Designing a minibinder against an SbsA Ig-like domain

The target is the SbsA Ig-like domain-containing protein from Spirosoma telluris.

Target sequence: MIGMAPFENGAQSVSTSTSVVTLRFSQKMDTRYYSFGKGPLGIESMARVKRLLGFSEDAKSFSFELEVKPNQRCQLMIGSSFRNENGDRLKPYLIDFKTID

Starting binder: GEELEEEILYLGFDGSDDEEEAEEYVRNFIRDLFADDDDIVSIKVTKTKDPDGYPLFRLRIIRRKQ

The structures are computed, and every verdict on binding is a prediction drawn from them, with nothing measured.

Our first trial changes the binder's L to K at position 9, F to M at 29 and L to I at 33. For binding to the target, this is predicted to be about neutral. On the first strand, K9 keeps leucine's contact with target Y34, adds R32 and hydrogen-bonds to the T31 backbone. In the helix, M29 gives up target L52 and I33 gives up R51. Gains and losses may cancel. The starting design remains our reference, the best so far.

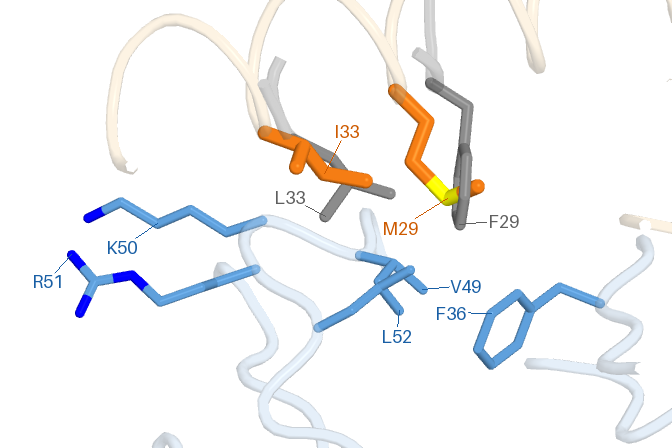
F to M at 29 and L to I at 33 near target F36, V49 and L52, with old side chains gray, new ones orange and target residues blue. These views use one predicted model apiece and draw its polar contacts as dashes; the discussion ignores those that don't recur across predictions.

With L to M at position 11 and D to I at 14, the predicted hold on the target loosens. M11 still lies against target Y34. I14 keeps its backbone pairing and adds packing on target M77 and P92, but its hydrocarbon side chain cannot replace aspartate's hydrogen bonds to S35 and the S80 backbone. That may be the cost, and we keep the reference.

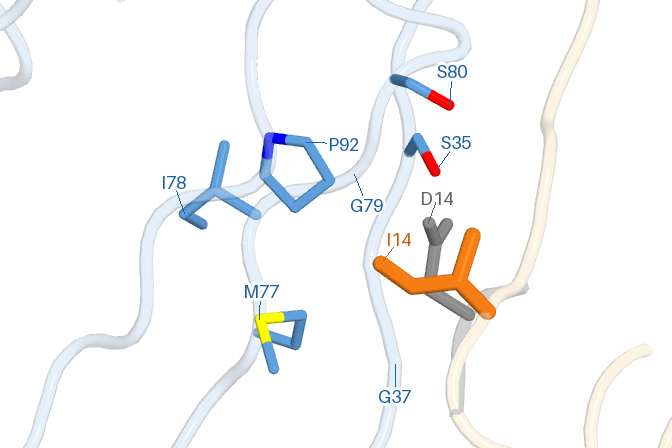
D to I at 14, with target S35, M77, S80 and P92.

Should we adopt S to T at position 16 and K to P at 47, the target is expected to be held about equally tightly. Loop position 16 only grazes target K38 either way, and position 47, on the second strand, has no lasting contact. Neither change is kept.

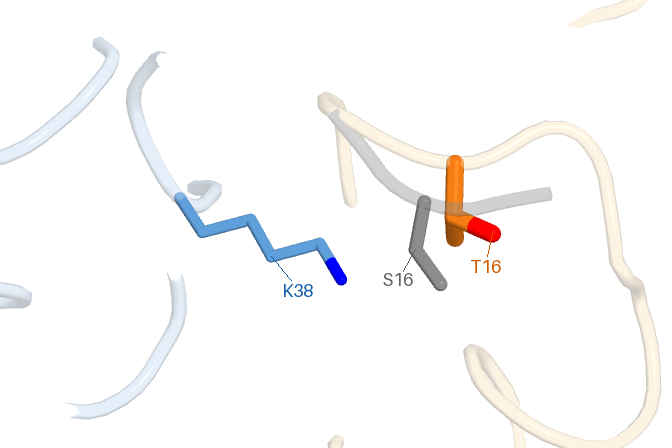
S to T at 16, beside target K38.

Following L to Y at position 9, E to V at 21 and F to Y at 29, predicted binding is reduced. Y9 meets target Y34 as leucine does. In the helix, however, uncharged V21 loses the salt bridge to target K38, and Y29 keeps V49 but leaves F36 and L52. Perhaps its hydroxyl suits that hydrophobic patch poorly. The reference stands.

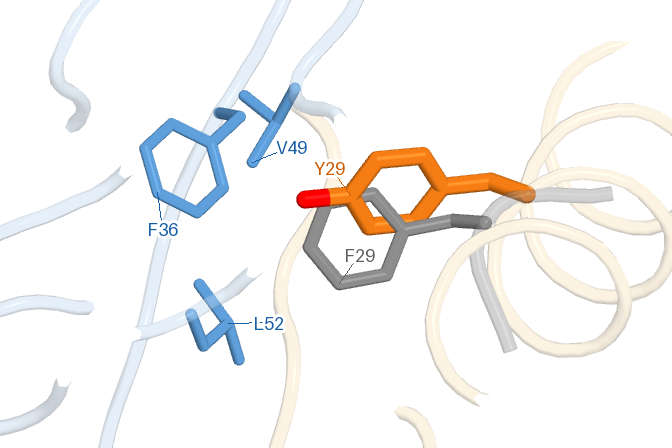
F to Y at 29, with target F36, V49 and L52.

For binding, the combination of L to I at position 11, F to S at 13 and Y to F at 25 is predicted to be detrimental. I11 hardly reaches target Y34, and little S13 loses the ring's packing on G37 and M46. F25 spreads onto target F36 and G37, yet binder G12 and D14 lose backbone pairing with F36 and K38. A large residue at 13 may help seat the strand. We discard the set.

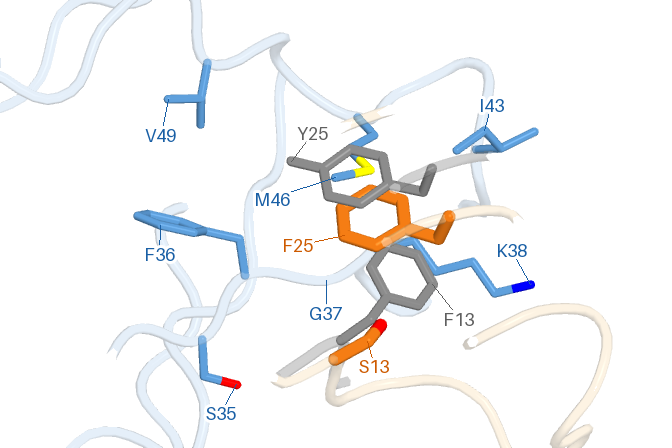
Y to F at 25 and F to S at 13, with target F36, G37, K38 and M46.

With I to K at position 8, L to M at 11 and D to T at 14, the modelled grip weakens. Position 8 still only brushes target R32, and M11 stays on Y34. T14 touches target M77 but, despite its hydroxyl, loses the bonds to S35 and S80. This echoes I14, though both come with M11, so we cannot separate their effects. The reference stays.

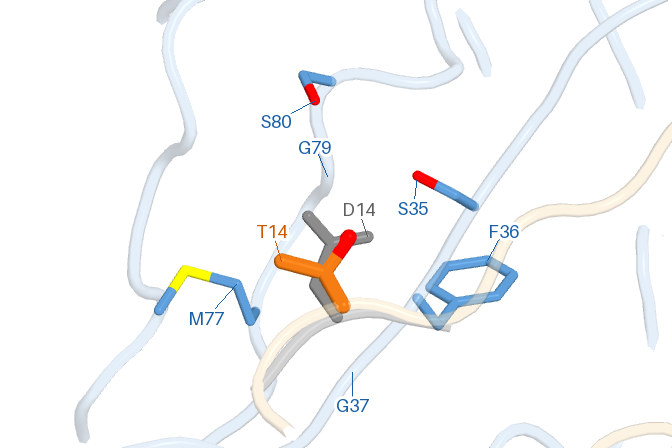
D to T at 14, with target S35, M77, G79 and S80.

Should we take L to M at position 11, E to S at 21 and L to F at 33, the target is expected to be held more weakly. F33 adds target V49 and K50 to leucine's contacts, and M11 keeps Y34, but short, neutral S21 loses the K38 salt bridge. The broader packing does not rescue this combination, and we leave it behind.

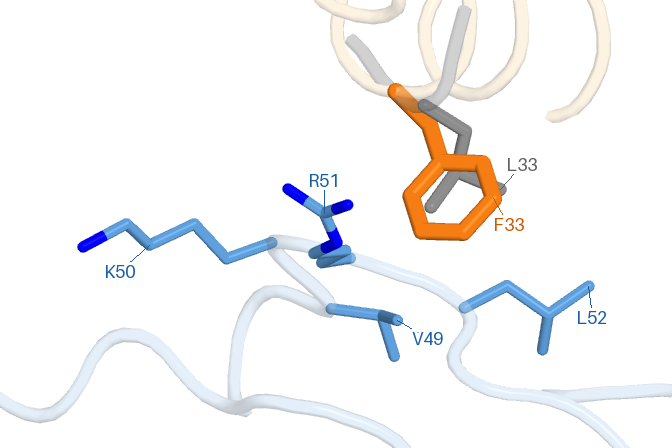
L to F at 33, with target V49, K50, R51 and L52.

Following D to E at position 14, F to M at 29 and I to V at 30, predicted binding is enhanced. E14 gives up target S35, but it packs on M77 and bonds to both the backbone and side chain of S80. Its extra methylene plausibly supplies packing while preserving the acidic tip. M29 keeps target F36 and V49, and V30, like isoleucine, makes no stable contact. The three changes share the credit and form the new reference.

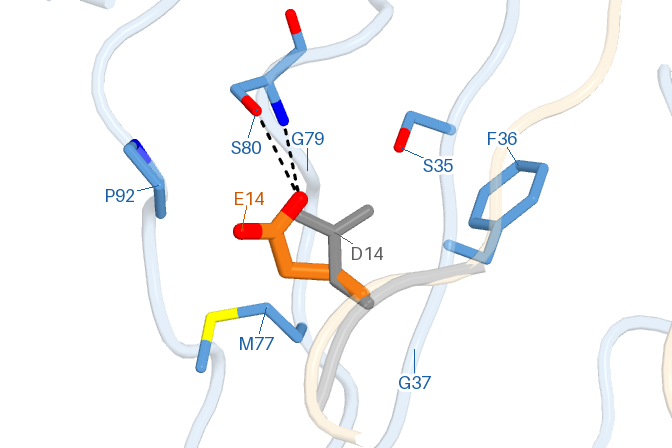
D to E at 14, with target S35, M77, G79 and S80.

For binding, changing L to E at position 9, F to L at 13 and M to W at 29 is predicted to be harmful. E9 gains a hydrogen bond to target Y34, and W29 one to the V49 backbone. But L13 loses its packing on target G37 and M46, while binder E21 and Y25 slip off K38 and M46. As with serine, removing the ring at 13 seems to unsettle its neighbours. We keep the reference.

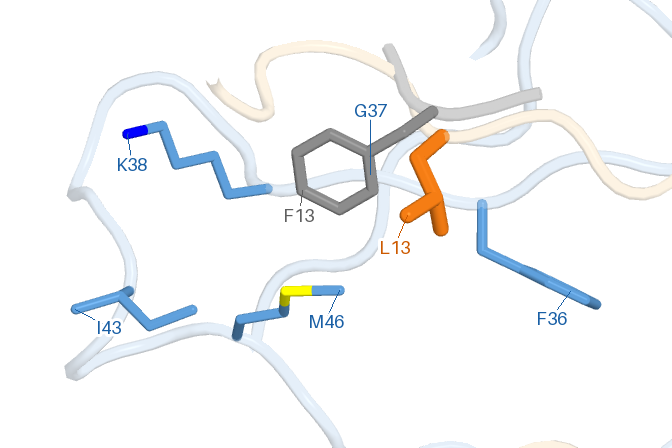
F to L at 13, with target G37, K38 and M46.

With Y to M at position 25 and L to I at 33, the predicted hold tightens. Flexible, hydrophobic M25 keeps target M46 and also reaches I43, which binder E21 now touches too. I33 retains target V49 and L52 but releases R51. Better coverage of I43 is a plausible explanation, though neither change is tested alone. Both enter the reference.

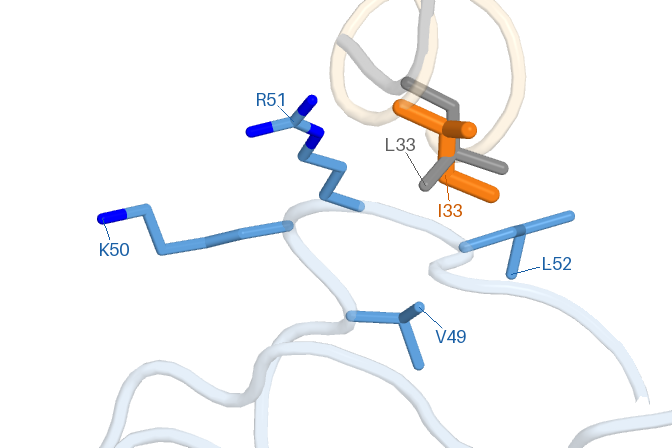
L to I at 33, with target V49, R51 and L52.

Should we adopt E to D at position 14, E to Y at 21 and P to A at 55, the target is expected to be held about as tightly. D14 recovers target S35 but loses M77 and the S80 side chain. Y21 forfeits the K38 salt bridge, and A55, on the third strand, loses a faint touch on S81. New hydrogen bonds from binder G15 to target K38 and binder Y54 to target S80 may compensate, so the bridge appears dispensable here. The reference is unchanged.

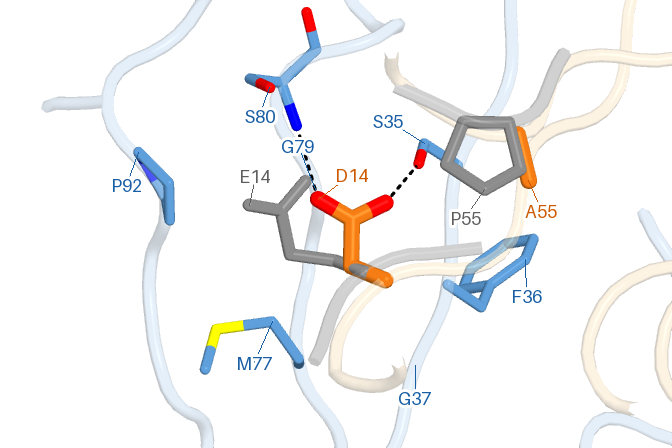
E to D at 14 and P to A at 55, with target S35, M77 and S80.

Following L to M at position 9, P to E at 51 and D to E at 52, modelled binding improves. M9 rests on target Y34 as before. The clearer difference is in the loop. Proline offers no steady contact, whereas E51 forms salt bridges with target R83 and R89, while E52 drops aspartate's bridge to R89. An acid seems better placed at 51 to meet these arginines. This set becomes the reference.

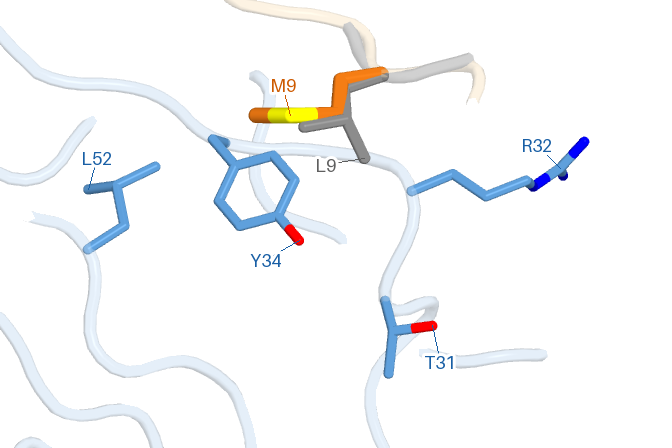
L to M at 9, with target R32 and Y34.

For binding, the set of M to K at position 9, L to M at 11 and Y to E at 54 is predicted to be unfavorable. K9 again reaches target T31 and R32, but L11, which in the reference packs on Y34 and F36, gives way to a methionine that scarcely meets Y34. Position 54 has no steady contact before or after. Poorer aromatic packing may be responsible, and the reference stays.

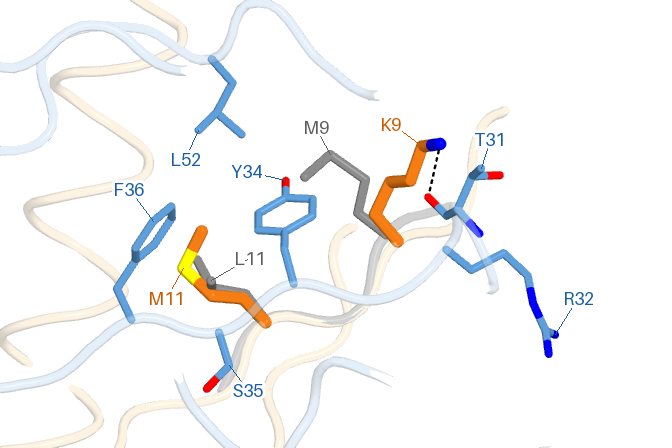
M to K at 9 and L to M at 11, with target T31, R32, Y34 and F36.

With E to N at position 2, M to K at 9 and L to M at 11, the computed hold slackens. Position 2 stays clear of the target, and K9 makes the same added contacts. M11 packs on target Y34 this time but still misses F36, which again points to the two strand changes. Nothing is carried forward.

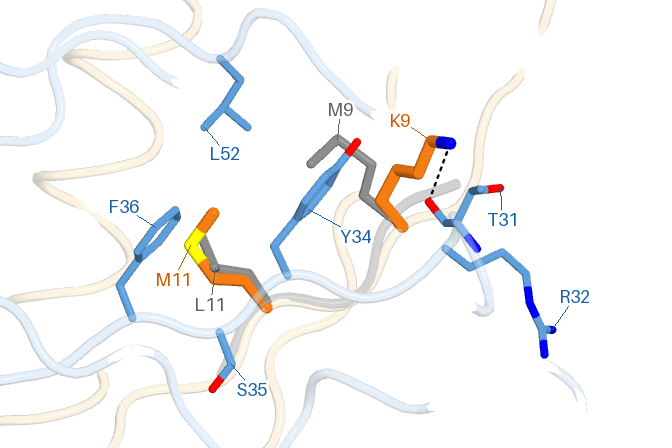
M to K at 9 and L to M at 11, near target Y34 and F36.

Should we make M to K at position 9 and E to M at 24, the target is expected to be held less tightly. Helix position 24 has no steady contact in either form. K9 packs on target R32 and Y34, and binder L11, although unchanged, loses F36. Lysine may disturb the strand or sit poorly beside a positive arginine, but its neutral showing in our first trial suggests context matters. We retain the reference.

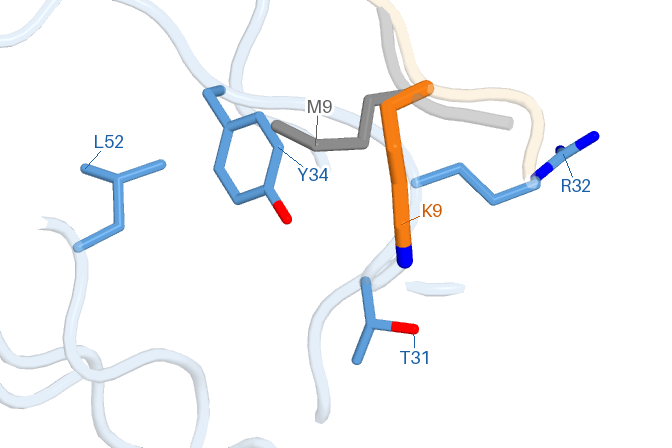
M to K at 9, with target R32 and Y34.

Following Y to F at position 10 and E to Q at 51, predicted binding falls. F10 preserves the backbone bonds to target R32 and Y34 and the packing on Y33. Q51, similar in size to glutamate but uncharged, loses the salt bridges to R83 and R89. The missing charge is the likelier cause, and the reference stands.

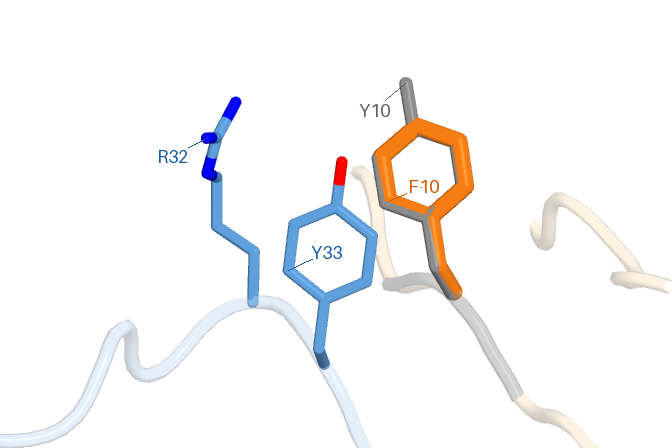
Y to F at 10, with target R32 and Y33.

The best design overall is therefore the reference from the twelfth trial. It carries M9, E14, M25, M29, V30, I33, E51 and E52, and is predicted to bind far better than the start, with a confidently modelled interface.

Final binder: GEELEEEIMYLGFEGSDDEEEAEEMVRNMVRDIFADDDDIVSIKVTKTKDEEGYPLFRLRIIRRKQ

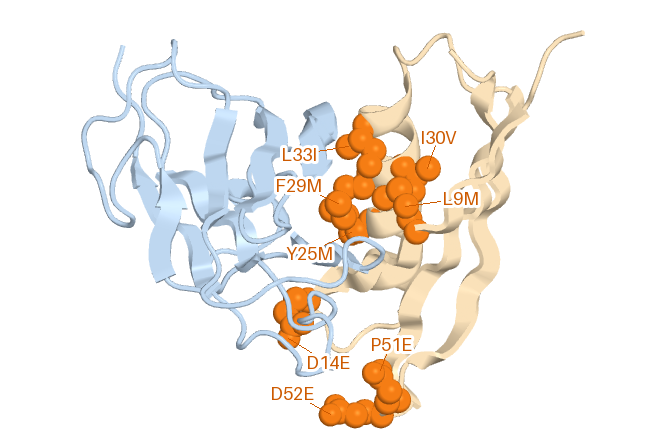
The final complex, with the target pale blue, the binder pale orange and the side chains that differ from the start as orange spheres.

So what does this target want? The predictions favor a binder strand whose Y10, G12 and E14 pair through the backbone with target R32, Y34, F36 and K38. Along it, they favor methionine or leucine at 9 against target Y34, leucine at 11 against Y34 and F36, phenylalanine at 13 over G37 and M46, and an acid at 14 reaching S80. From the helix, they favor hydrophobic M25, M29 and I33, covering target I43, M46, F36, V49 and L52. Acids meet the target's positive charges: binder E21 at K38, D32 at R48, D50 at R89, and E51 at R83 and R89.

The predictions discourage shrinking F13, replacing L11, putting lysine at 9 in the improved design, removing the charge at 14 or 51, and placing small neutral residues at 21. Since the changes always come in groups, these preferences are inferences from recurring outcomes and contacts.